Designing a minibinder against a Saccharomonospora DIM6/NTAB family protein

The target is a DIM6/NTAB family protein from Saccharomonospora.

Target sequence: MRTKSPLDRSTVDPTHFRRTMGRFTSGVTVVTTVDDADIHGMTANGFLSVSLDPPLVLVSLSKTSRMAALLERTGRYGVSILTEHQRPHSRHFAGNPVPGLRPEFDLVDGCAFLRGSMAQIGCDVVDTHDAGDHLLYVGHVKHLDYSDATPLVFFTGDYRALDSDADNVYTH

Starting binder sequence: MLIVDLTNVTDEDARDRAIMLVFKLGAFEAEDDRLTVKDTPFISEAARNSLADELREDGYDVEIV

Co-folded model of the target and the binder:
Amino acid sequence: MRTKSPLDRSTVDPTHFRRTMGRFTSGVTVVTTVDDADIHGMTANGFLSVSLDPPLVLVSLSKTSRMAALLERTGRYGVSILTEHQRPHSRHFAGNPVPGLRPEFDLVDGCAFLRGSMAQIGCDVVDTHDAGDHLLYVGHVKHLDYSDATPLVFFTGDYRALDSDADNVYTH
Amino acid sequence: MLIVDLTNVTDEDARDRAIMLVFKLGAFEAEDDRLTVKDTPFISEAARNSLADELREDGYDVEIV
Repeated sequence: MRTKSPLDRSTVDPTHFRRTMGRFTSGVTVVTTVDDADIHGMTANGFLSVSLDPPLVLVSLSKTSRMAALLERTGRYGVSILTEHQRPHSRHFAGNPVPGLRPEFDLVDGCAFLRGSMAQIGCDVVDTHDAGDHLLYVGHVKHLDYSDATPLVFFTGDYRALDSDADNVYTH
Repeated sequence: MLIVDLTNVTDEDARDRAIMLVFKLGAFEAEDDRLTVKDTPFISEAARNSLADELREDGYDVEIV
């Protein structure tokens, strides 16, 4: 049985939708949760800063994902924003394990973060919204940190890299 | 069921593109350079077929079973 939506789905070509959305450049994250002592991770680019006060973010996860089922039980997630050198981690946590890759995590207040990531956001789930074939998990931020690094970028279905700020900025 | 065979795809960017496109459709299994998305209630036939067509247009070896 396909995913049911309360809205009419009839007129938008799915390929055109994906190509259009791909024009909105994003970073790449690994969303994590800790179930007992087990750390589970899933690559995601459906991450959004929502509110400053209270501090809220959200992640958008497919209803088919194991992570969506896990979050209903755990009620807590971490977000690790990836560097350009963590492309293998993105592949690994998208469900294509990379031979020889041994991901390491730092645990902070019950949230796990991919070691070496450029930013870490630890959240308690405070609201969940059914959104067609996805669930939106609004997270109340309990932990934040970052480091200076160059991000892994996702654009038009491909991984990309940023140019150096020093090389080609024109200011008039 | 959607199957993408990456056996002859040696370019890392091309492999990663296929992985991420398939991942957007749903959870998949990766084994022997094949990505397999099983039919589930959360994946419409239209979405699966559209993705298969897109992958074929991009030159990937795709099978619907």

All structures and outcomes here are computed predictions, and none is confirmed by experiment.

Problem: Trial 1 uses the starting binder as the template, meaning the best design so far. Should I expect the binder mutations Leu35Gln/Pro41Val to boost binding?

Solution: No, expect a decline. Position 35 is in the binder's third strand and position 41 is in a loop. Neither design settles reliably on the target, so contacts cannot explain the result. The template stays.

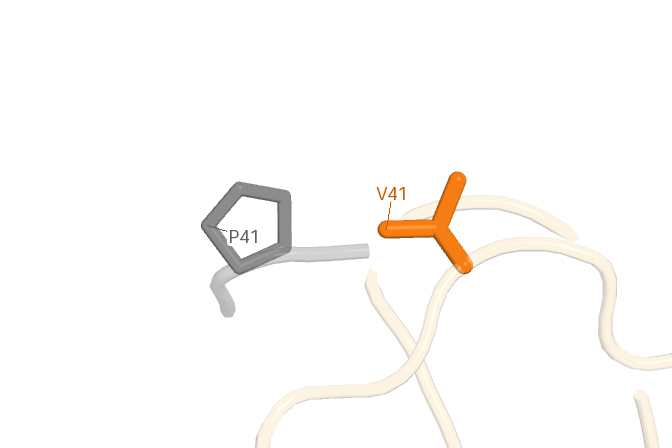
Pro41Val, with the old side chain in gray and the new in orange; target residues, blue in close-ups, are too distant to appear here. Only one of the repeated predictions is pictured each time, with dashes for its possible hydrogen bonds; a bond that most other predictions lack is treated as absent in the text.

Problem: Can you tell me whether Ala30Ser/Ala46Gln, in trial 2, improves or worsens predicted binding?

Solution: It improves it, and the binder now takes a well-defined position. In its second strand, Ser30 uses a hydroxyl that alanine lacks to hydrogen bond with target Asn96. In its second helix, Gln46 rests against target Pro14. Either could account for the gain, and both enter the template.

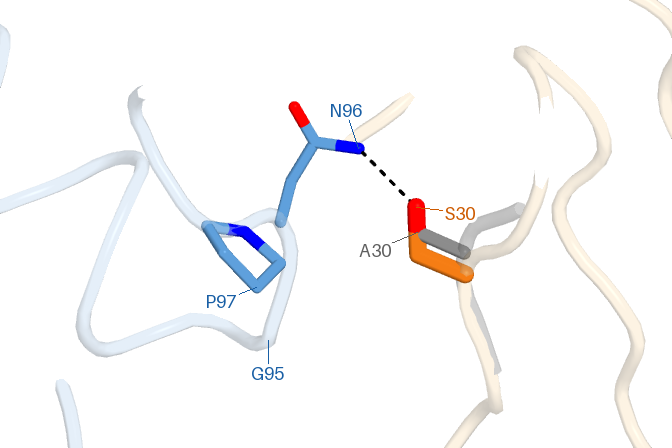
Ala30Ser beside target Gly95, Asn96 and Pro97.

Problem: How does trial 3, Ala27Arg/Phe28Ser, stack up against the template on predicted binding?

Solution: Roughly level. Binder loop residue 27 keeps its backbone hydrogen bond and packing with target Thr64, and as arginine it also meets target Arg66, bringing like charges together. Binder residue 28 trades packing against target Ala94 and Gly95 for a hydrogen bond to the Ala94 backbone. Gains and costs may cancel, and neither mutation is kept.

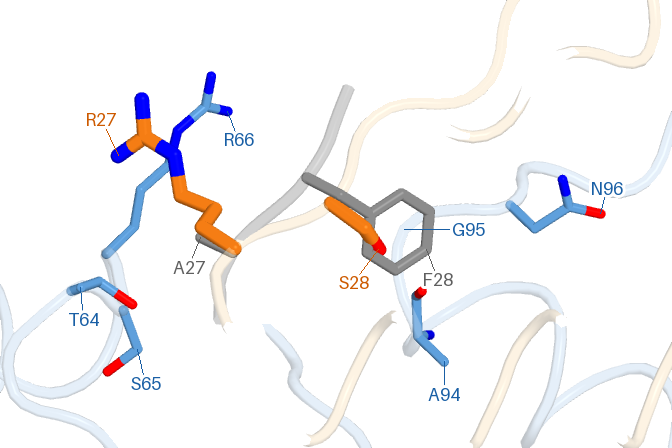
Ala27Arg/Phe28Ser with target Thr64, Arg66, Ala94 and Gly95.

Problem: Is the trial 4 variant, Phe28Gln/Glu54Gln, worth synthesizing if my goal is tighter binding?

Solution: No, it is predicted to bind worse. In the template, Phe28 covers target Ala94 and Gly95, while Glu54 on the second helix touches target Thr15 and forms salt bridges with target Arg18 and Arg19. The variant has no reliable placement, plausibly because the glutamines replace neither the ring nor the charge.

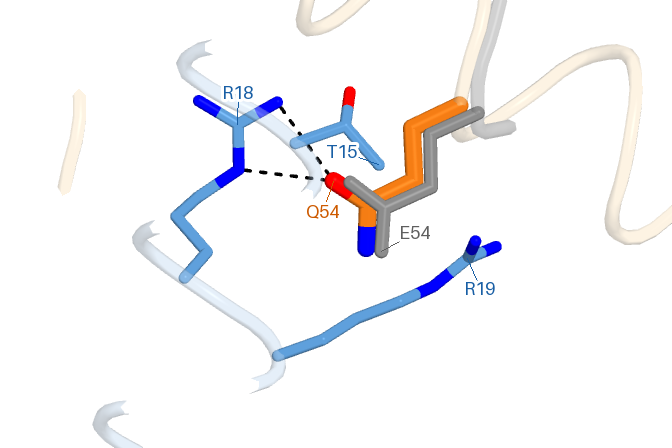
Glu54Gln near target Thr15, Arg18 and Arg19.

Problem: Should I expect Asp13Trp/Phe23Ser to strengthen binding in trial 5?

Solution: No, expect a large decline. On the template's first helix, Asp13 pairs with target Arg87, and Phe23 lies against target Met42, Thr43 and Ala94. Tryptophan cannot form that salt bridge, and serine fills little of the ring's space. Either loss could explain why the variant no longer docks convincingly.

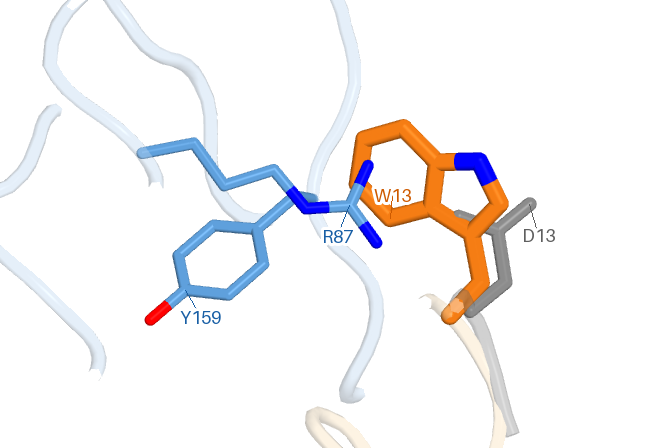
Asp13Trp with target Arg87 and Tyr159.

Problem: Does Leu21Gln/Phe28Leu, in trial 6, improve or worsen predicted binding?

Solution: It improves it. Leu21 on the binder's first helix only grazes target Arg18, and Gln21 makes no lasting contact. Binder Leu28 stays against target Gly95 but gives up Ala94. Nearby, binder Ser30 gains a hydrogen bond to the target Gly95 backbone and packing with Asn96, so a smaller side chain at 28 may let the strand settle closer. Binder Ser50 loses a hydrogen bond to target Thr15, and binder Glu57 a salt bridge to target Arg19. Both mutations carry forward.

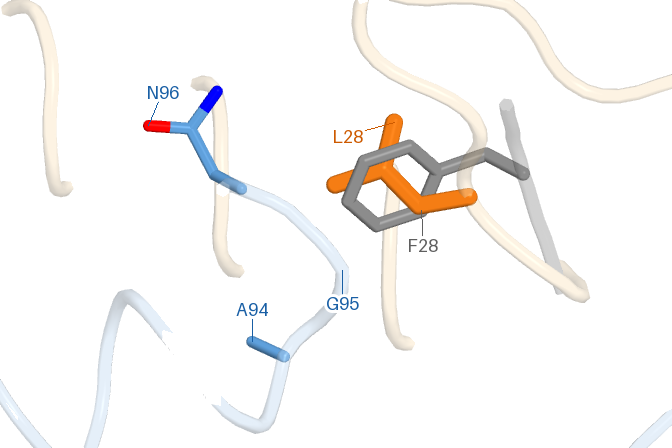
Phe28Leu beside target Ala94, Gly95 and Asn96.

Problem: How does trial 7, Arg17Tyr/Phe42Tyr, compare with the template on modelled binding?

Solution: About even. Position 17 on the binder's first helix exchanges a salt bridge with target Asp158 for packing against target Gly157, which may compensate. In the binder loop, Tyr42 lies on target Lys63 and Thr64 just as phenylalanine does. The template is unchanged.

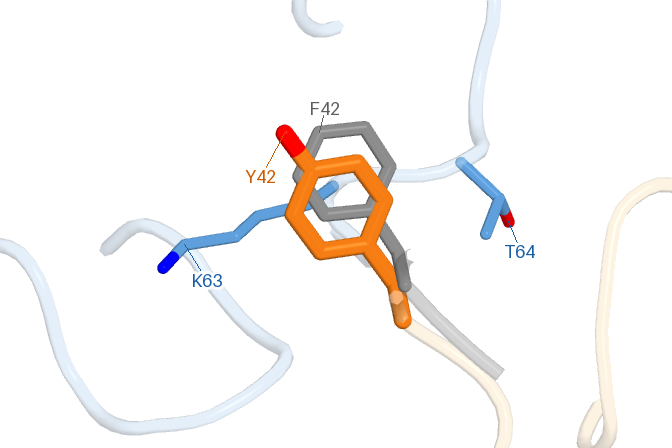
Phe42Tyr with target Lys63 and Thr64.

Problem: Is Phe23Met/Leu28Phe, from trial 8, worth making for tighter binding?

Solution: No, it is expected to bind far worse, and its position on the target becomes uncertain. Flexible methionine replaces the binder ring that sits against target Met42, Thr43 and Ala94. Since an earlier template docks with Phe28, suspicion falls mainly on Met23, though it is not tested alone.

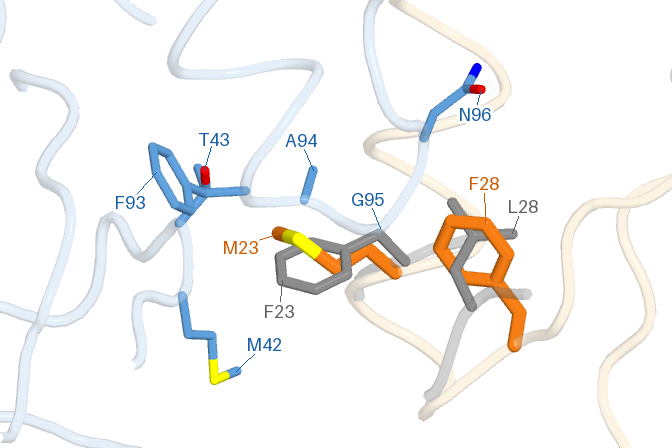
Phe23Met/Leu28Phe with target Met42, Thr43, Ala94 and Gly95.

Problem: Should I expect a boost in binding from Gly26Leu/Phe42Thr in trial 9?

Solution: No, expect a steep decline, with no dependable placement. The template's Gly26 only brushes target Thr64, but glycine may permit a loop shape that leucine resists. Binder Thr42 also offers target Lys63 and Thr64 less nonpolar surface than phenylalanine. The two effects cannot be separated.

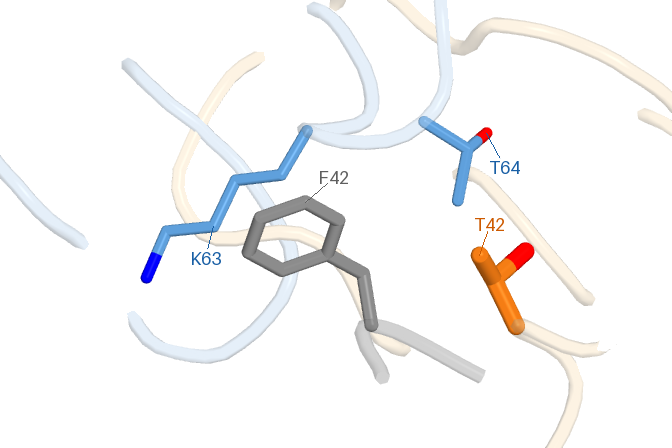
Phe42Thr near target Lys63 and Thr64.

Problem: Can you tell me whether Leu35Phe/Phe42Tyr helps or hurts predicted binding in trial 10?

Solution: It hurts it. Binder Phe35 presses on target Asn96, which leucine hardly reaches, while Tyr42 keeps the existing loop contacts. Binder Ser30 loses its hydrogen bond and packing with Asn96, and binder Asp16 replaces Ile19 in packing against target Arg91. Tyr42 appears harmless in trial 7, so the likelier cause is Phe35 crowding out Ser30.

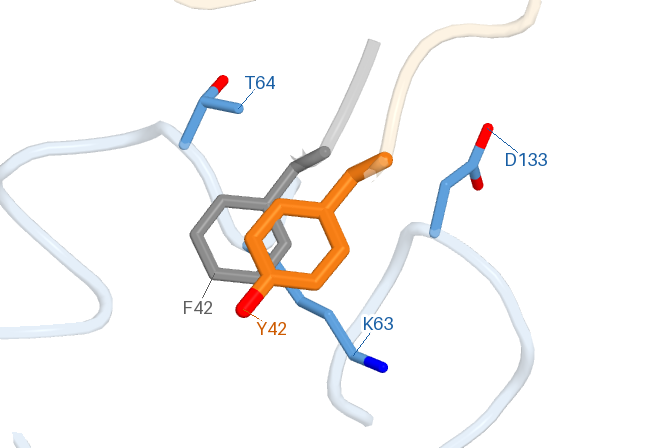
Phe42Tyr with target Lys63, Thr64 and Asp133.

Problem: Where does trial 11, Ser30Thr/Glu54Leu, stand against the template on predicted binding?

Solution: Far behind it, and without a well-defined complex. Leucine cannot reproduce the salt bridges from binder Glu54 to target Arg18 and Arg19. Threonine keeps a hydroxyl at binder position 30, but its extra methyl might disturb the hydrogen bonds to target Gly95 and Asn96.

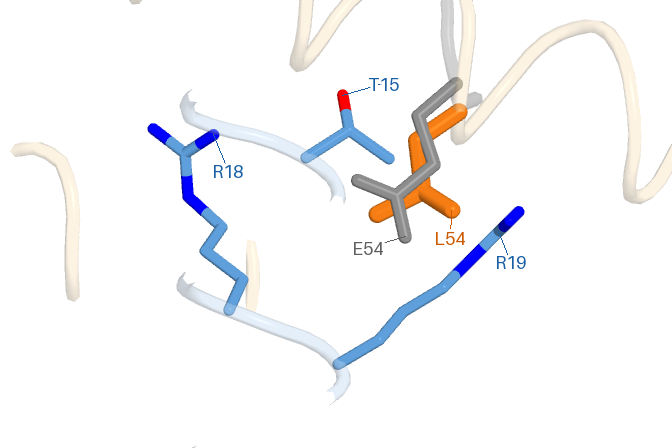
Glu54Leu beside target Thr15, Arg18 and Arg19.

Problem: Is the trial 12 variant, Phe23His/Phe42Val, worth synthesizing for tighter binding?

Solution: Yes, likely so, as predicted binding improves. Binder His23 keeps a ring against target Met42 and Ala94 and adds hydrogen bonds to the backbones of target Thr43 and Ala94. Its ring nitrogens seem to suit polar groups that phenylalanine cannot satisfy. Binder Val42 retains target Lys63 and Thr64 and also meets Asp133, while binder Met20 shifts from target Tyr159 to Thr43. The pair joins the template.

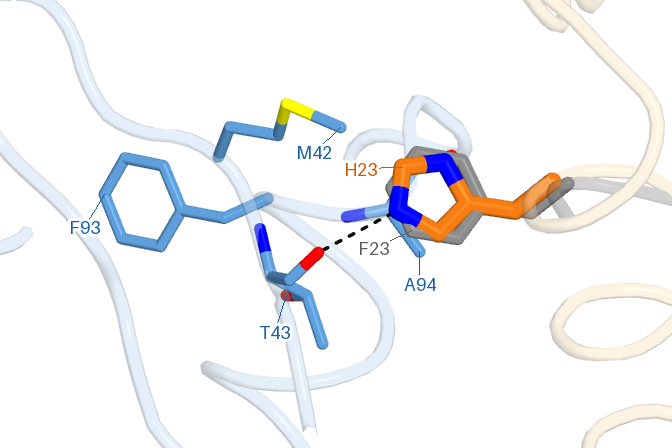
Phe23His among target Met42, Thr43, Phe93 and Ala94.

Problem: Should I expect His23Ala/Gln46Met to boost binding in trial 13?

Solution: No, expect a large drop. Binder Ala23 touches only target Ala94, losing the backbone hydrogen bonds and the contact with target Met42. Binder Met46 rests on target Pro14 as glutamine does, so removing the histidine probably does most of the damage.

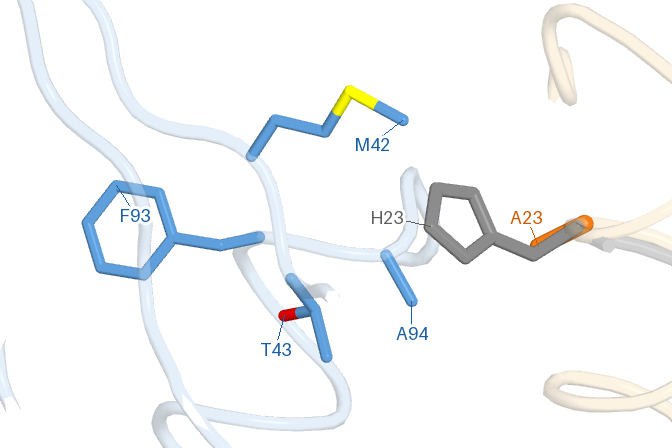
His23Ala with target Met42, Thr43, Phe93 and Ala94.

Problem: In trial 14, does Arg17Gln/Val42Lys improve or worsen modelled binding?

Solution: It worsens it greatly, leaving no trustworthy placement. The template's Arg17 hydrogen bonds to the target Thr156 backbone, lies against Gly157 and pairs with Asp158, and glutamine lacks the charge for that pairing. Binder Lys42 would also bring a positive charge near target Lys63. Both may contribute.

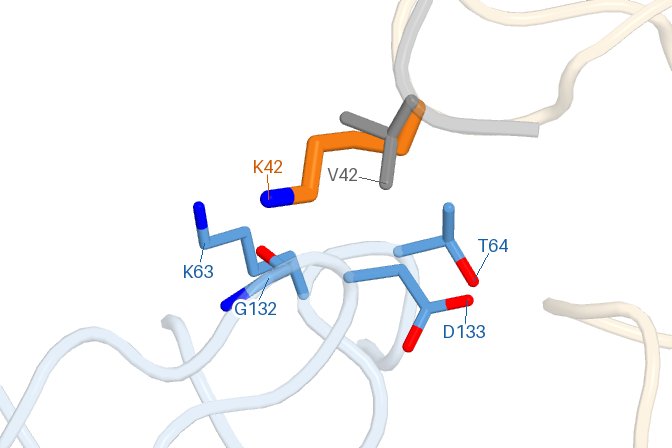
Val42Lys near target Lys63, Thr64, Gly132 and Asp133.

Problem: How does trial 15, Arg17Phe/Glu54Asp, measure up to the template on predicted binding?

Solution: Far behind it, with the docking unresolved. Binder Phe17 cannot pair with target Asp158, yet trial 7 tolerates a ring there. That hints at a cost from binder Asp54, which keeps its charge but may be too short to engage target Arg18 and Arg19 well.

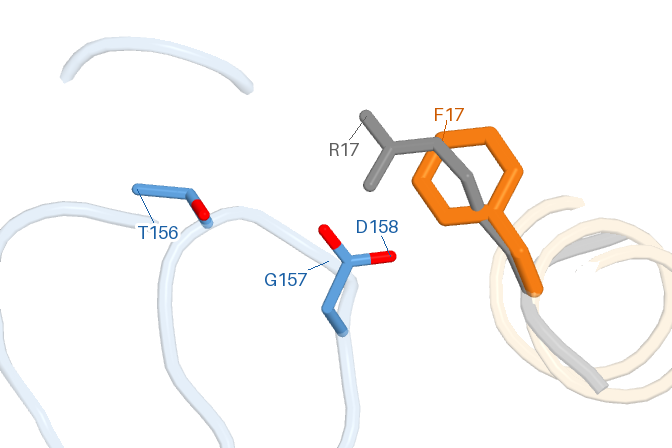
Arg17Phe beside target Thr156, Gly157 and Asp158.

Problem: If I want tighter binding, is Arg17Lys/Leu51Ile from trial 16 worth making?

Solution: No, it is predicted to bind far worse. Binder Lys17 keeps the salt bridge with target Asp158 but loses Thr156 and Gly157. On the binder's second helix, Ile51 still meets target Arg18, while neighbouring Ser50 loses its hydrogen bond to the target Thr15 backbone. Isoleucine branches close to the backbone and may shift that helix, but these modest contact changes do not fully explain so large a drop.

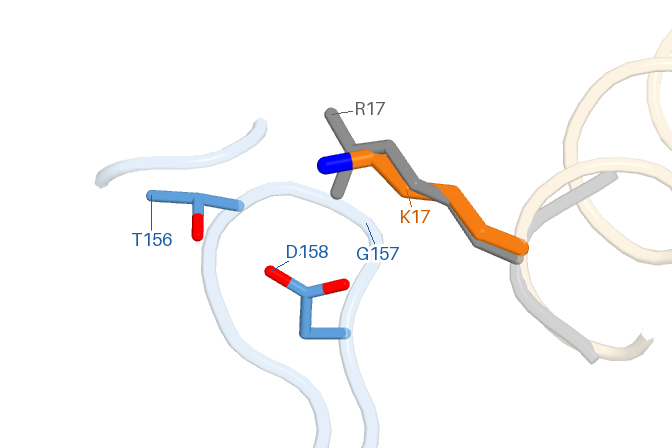
Arg17Lys with target Thr156, Gly157 and Asp158.

Problem: Should I expect stronger binding from Asp13Ala/Glu54Arg in trial 17?

Solution: No, expect much weaker binding and no settled position on the target. Binder Ala13 cannot form a salt bridge with target Arg87, and binder Arg54 would face target Arg18 and Arg19. Lost attraction and added repulsion are a plausible explanation.

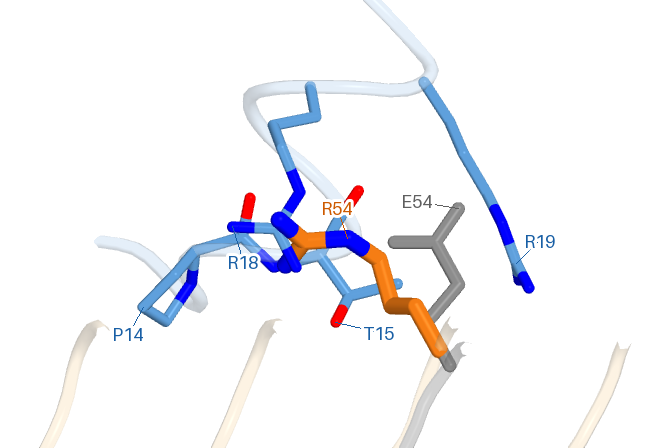
Glu54Arg near target Pro14, Thr15, Arg18 and Arg19.

Problem: Can you tell me whether Lys24Met/Thr40Ser, in trial 18, improves or worsens predicted binding?

Solution: It improves it. Lys24 on the binder's first helix only skims target Asn45 and Phe154, whereas methionine lays a nonpolar side chain against the Phe154 ring. Binder loop residue 40 hardly reaches target Thr64 in either form, and binder Val42 loses target Asp133. Met24 looks the likelier source of the gain, and both mutations are kept.

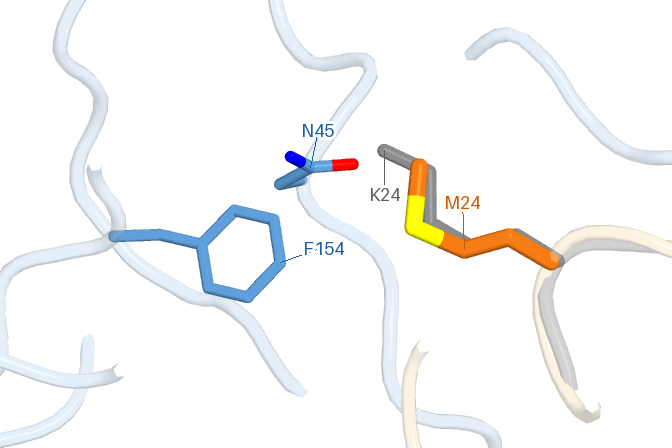
Lys24Met beside target Asn45 and Phe154.

Problem: How does trial 19, Val42Tyr/Asp58Glu, stack up against the template on predicted binding?

Solution: Ahead of it. Binder Tyr42 touches the same target residues as valine, Lys63 and Thr64, and position 58 on the binder's second helix has no persistent contact before or after. A broader ring or glutamate's greater preference for helices might help, but the contacts do not settle the cause. Both mutations carry forward.

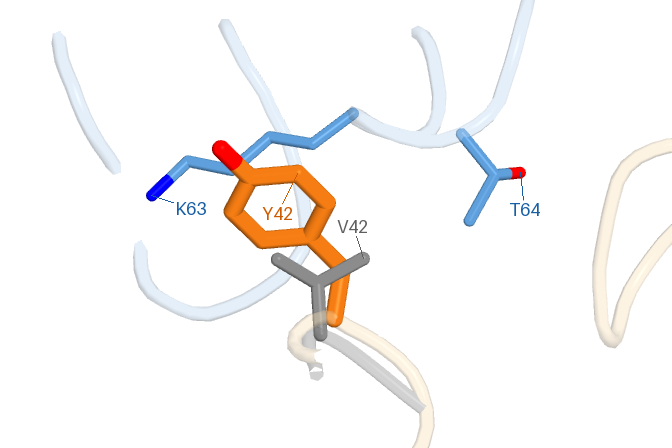
Val42Tyr with target Lys63 and Thr64.

The trial 19 variant is the best design overall, with a confidently modelled interface and far better predicted binding than the start. It carries Leu21Gln/Phe23His/Lys24Met/Phe28Leu/Ala30Ser/Thr40Ser/Phe42Tyr/Ala46Gln/Asp58Glu.

Final binder sequence: MLIVDLTNVTDEDARDRAIMQVHMLGALESEDDRLTVKDSPYISEQARNSLADELREEGYDVEIV

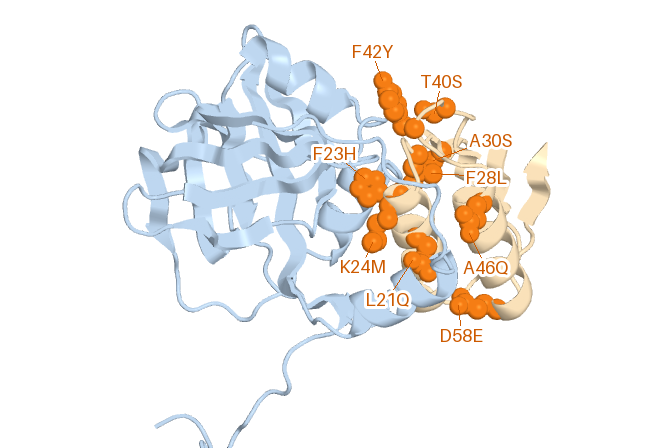
The final complex, with the target in pale blue, the binder in pale orange and side chains that differ from the start as orange spheres.

The predictions favor acidic binder residues facing the target's arginines. Binder Glu12, Asp13 and Asp16 engage the patch formed by target Arg87 and Arg91, and binder Glu54 bridges target Arg18 and Arg19. Binder Arg17 supplies the opposite charge for target Asp158, although one pairing tolerates tyrosine there.

On the binder's first helix, they also favor histidine at 23, which both packs and hydrogen bonds, and nonpolar side chains at 19, 20 and 24, with the two methionines against target Phe154. Elsewhere, binder Leu28 and the small hydroxyl side chain of Ser30 suit target Gly95 and Asn96. Tyrosine, valine or phenylalanine at binder position 42 covers target Lys63 and Thr64, while binder Gln46, Ser50 and Leu51 line the patch of target Pro14, Thr15 and Arg18.

Because the mutations come in pairs, each warning is an inference. The predictions argue against removing the binder's acid at 13, replacing Glu54 even with aspartate, losing the ring at 23, putting leucine at 26, placing threonine or lysine at 42, or adding bulk at 30 or 35 beside target Asn96.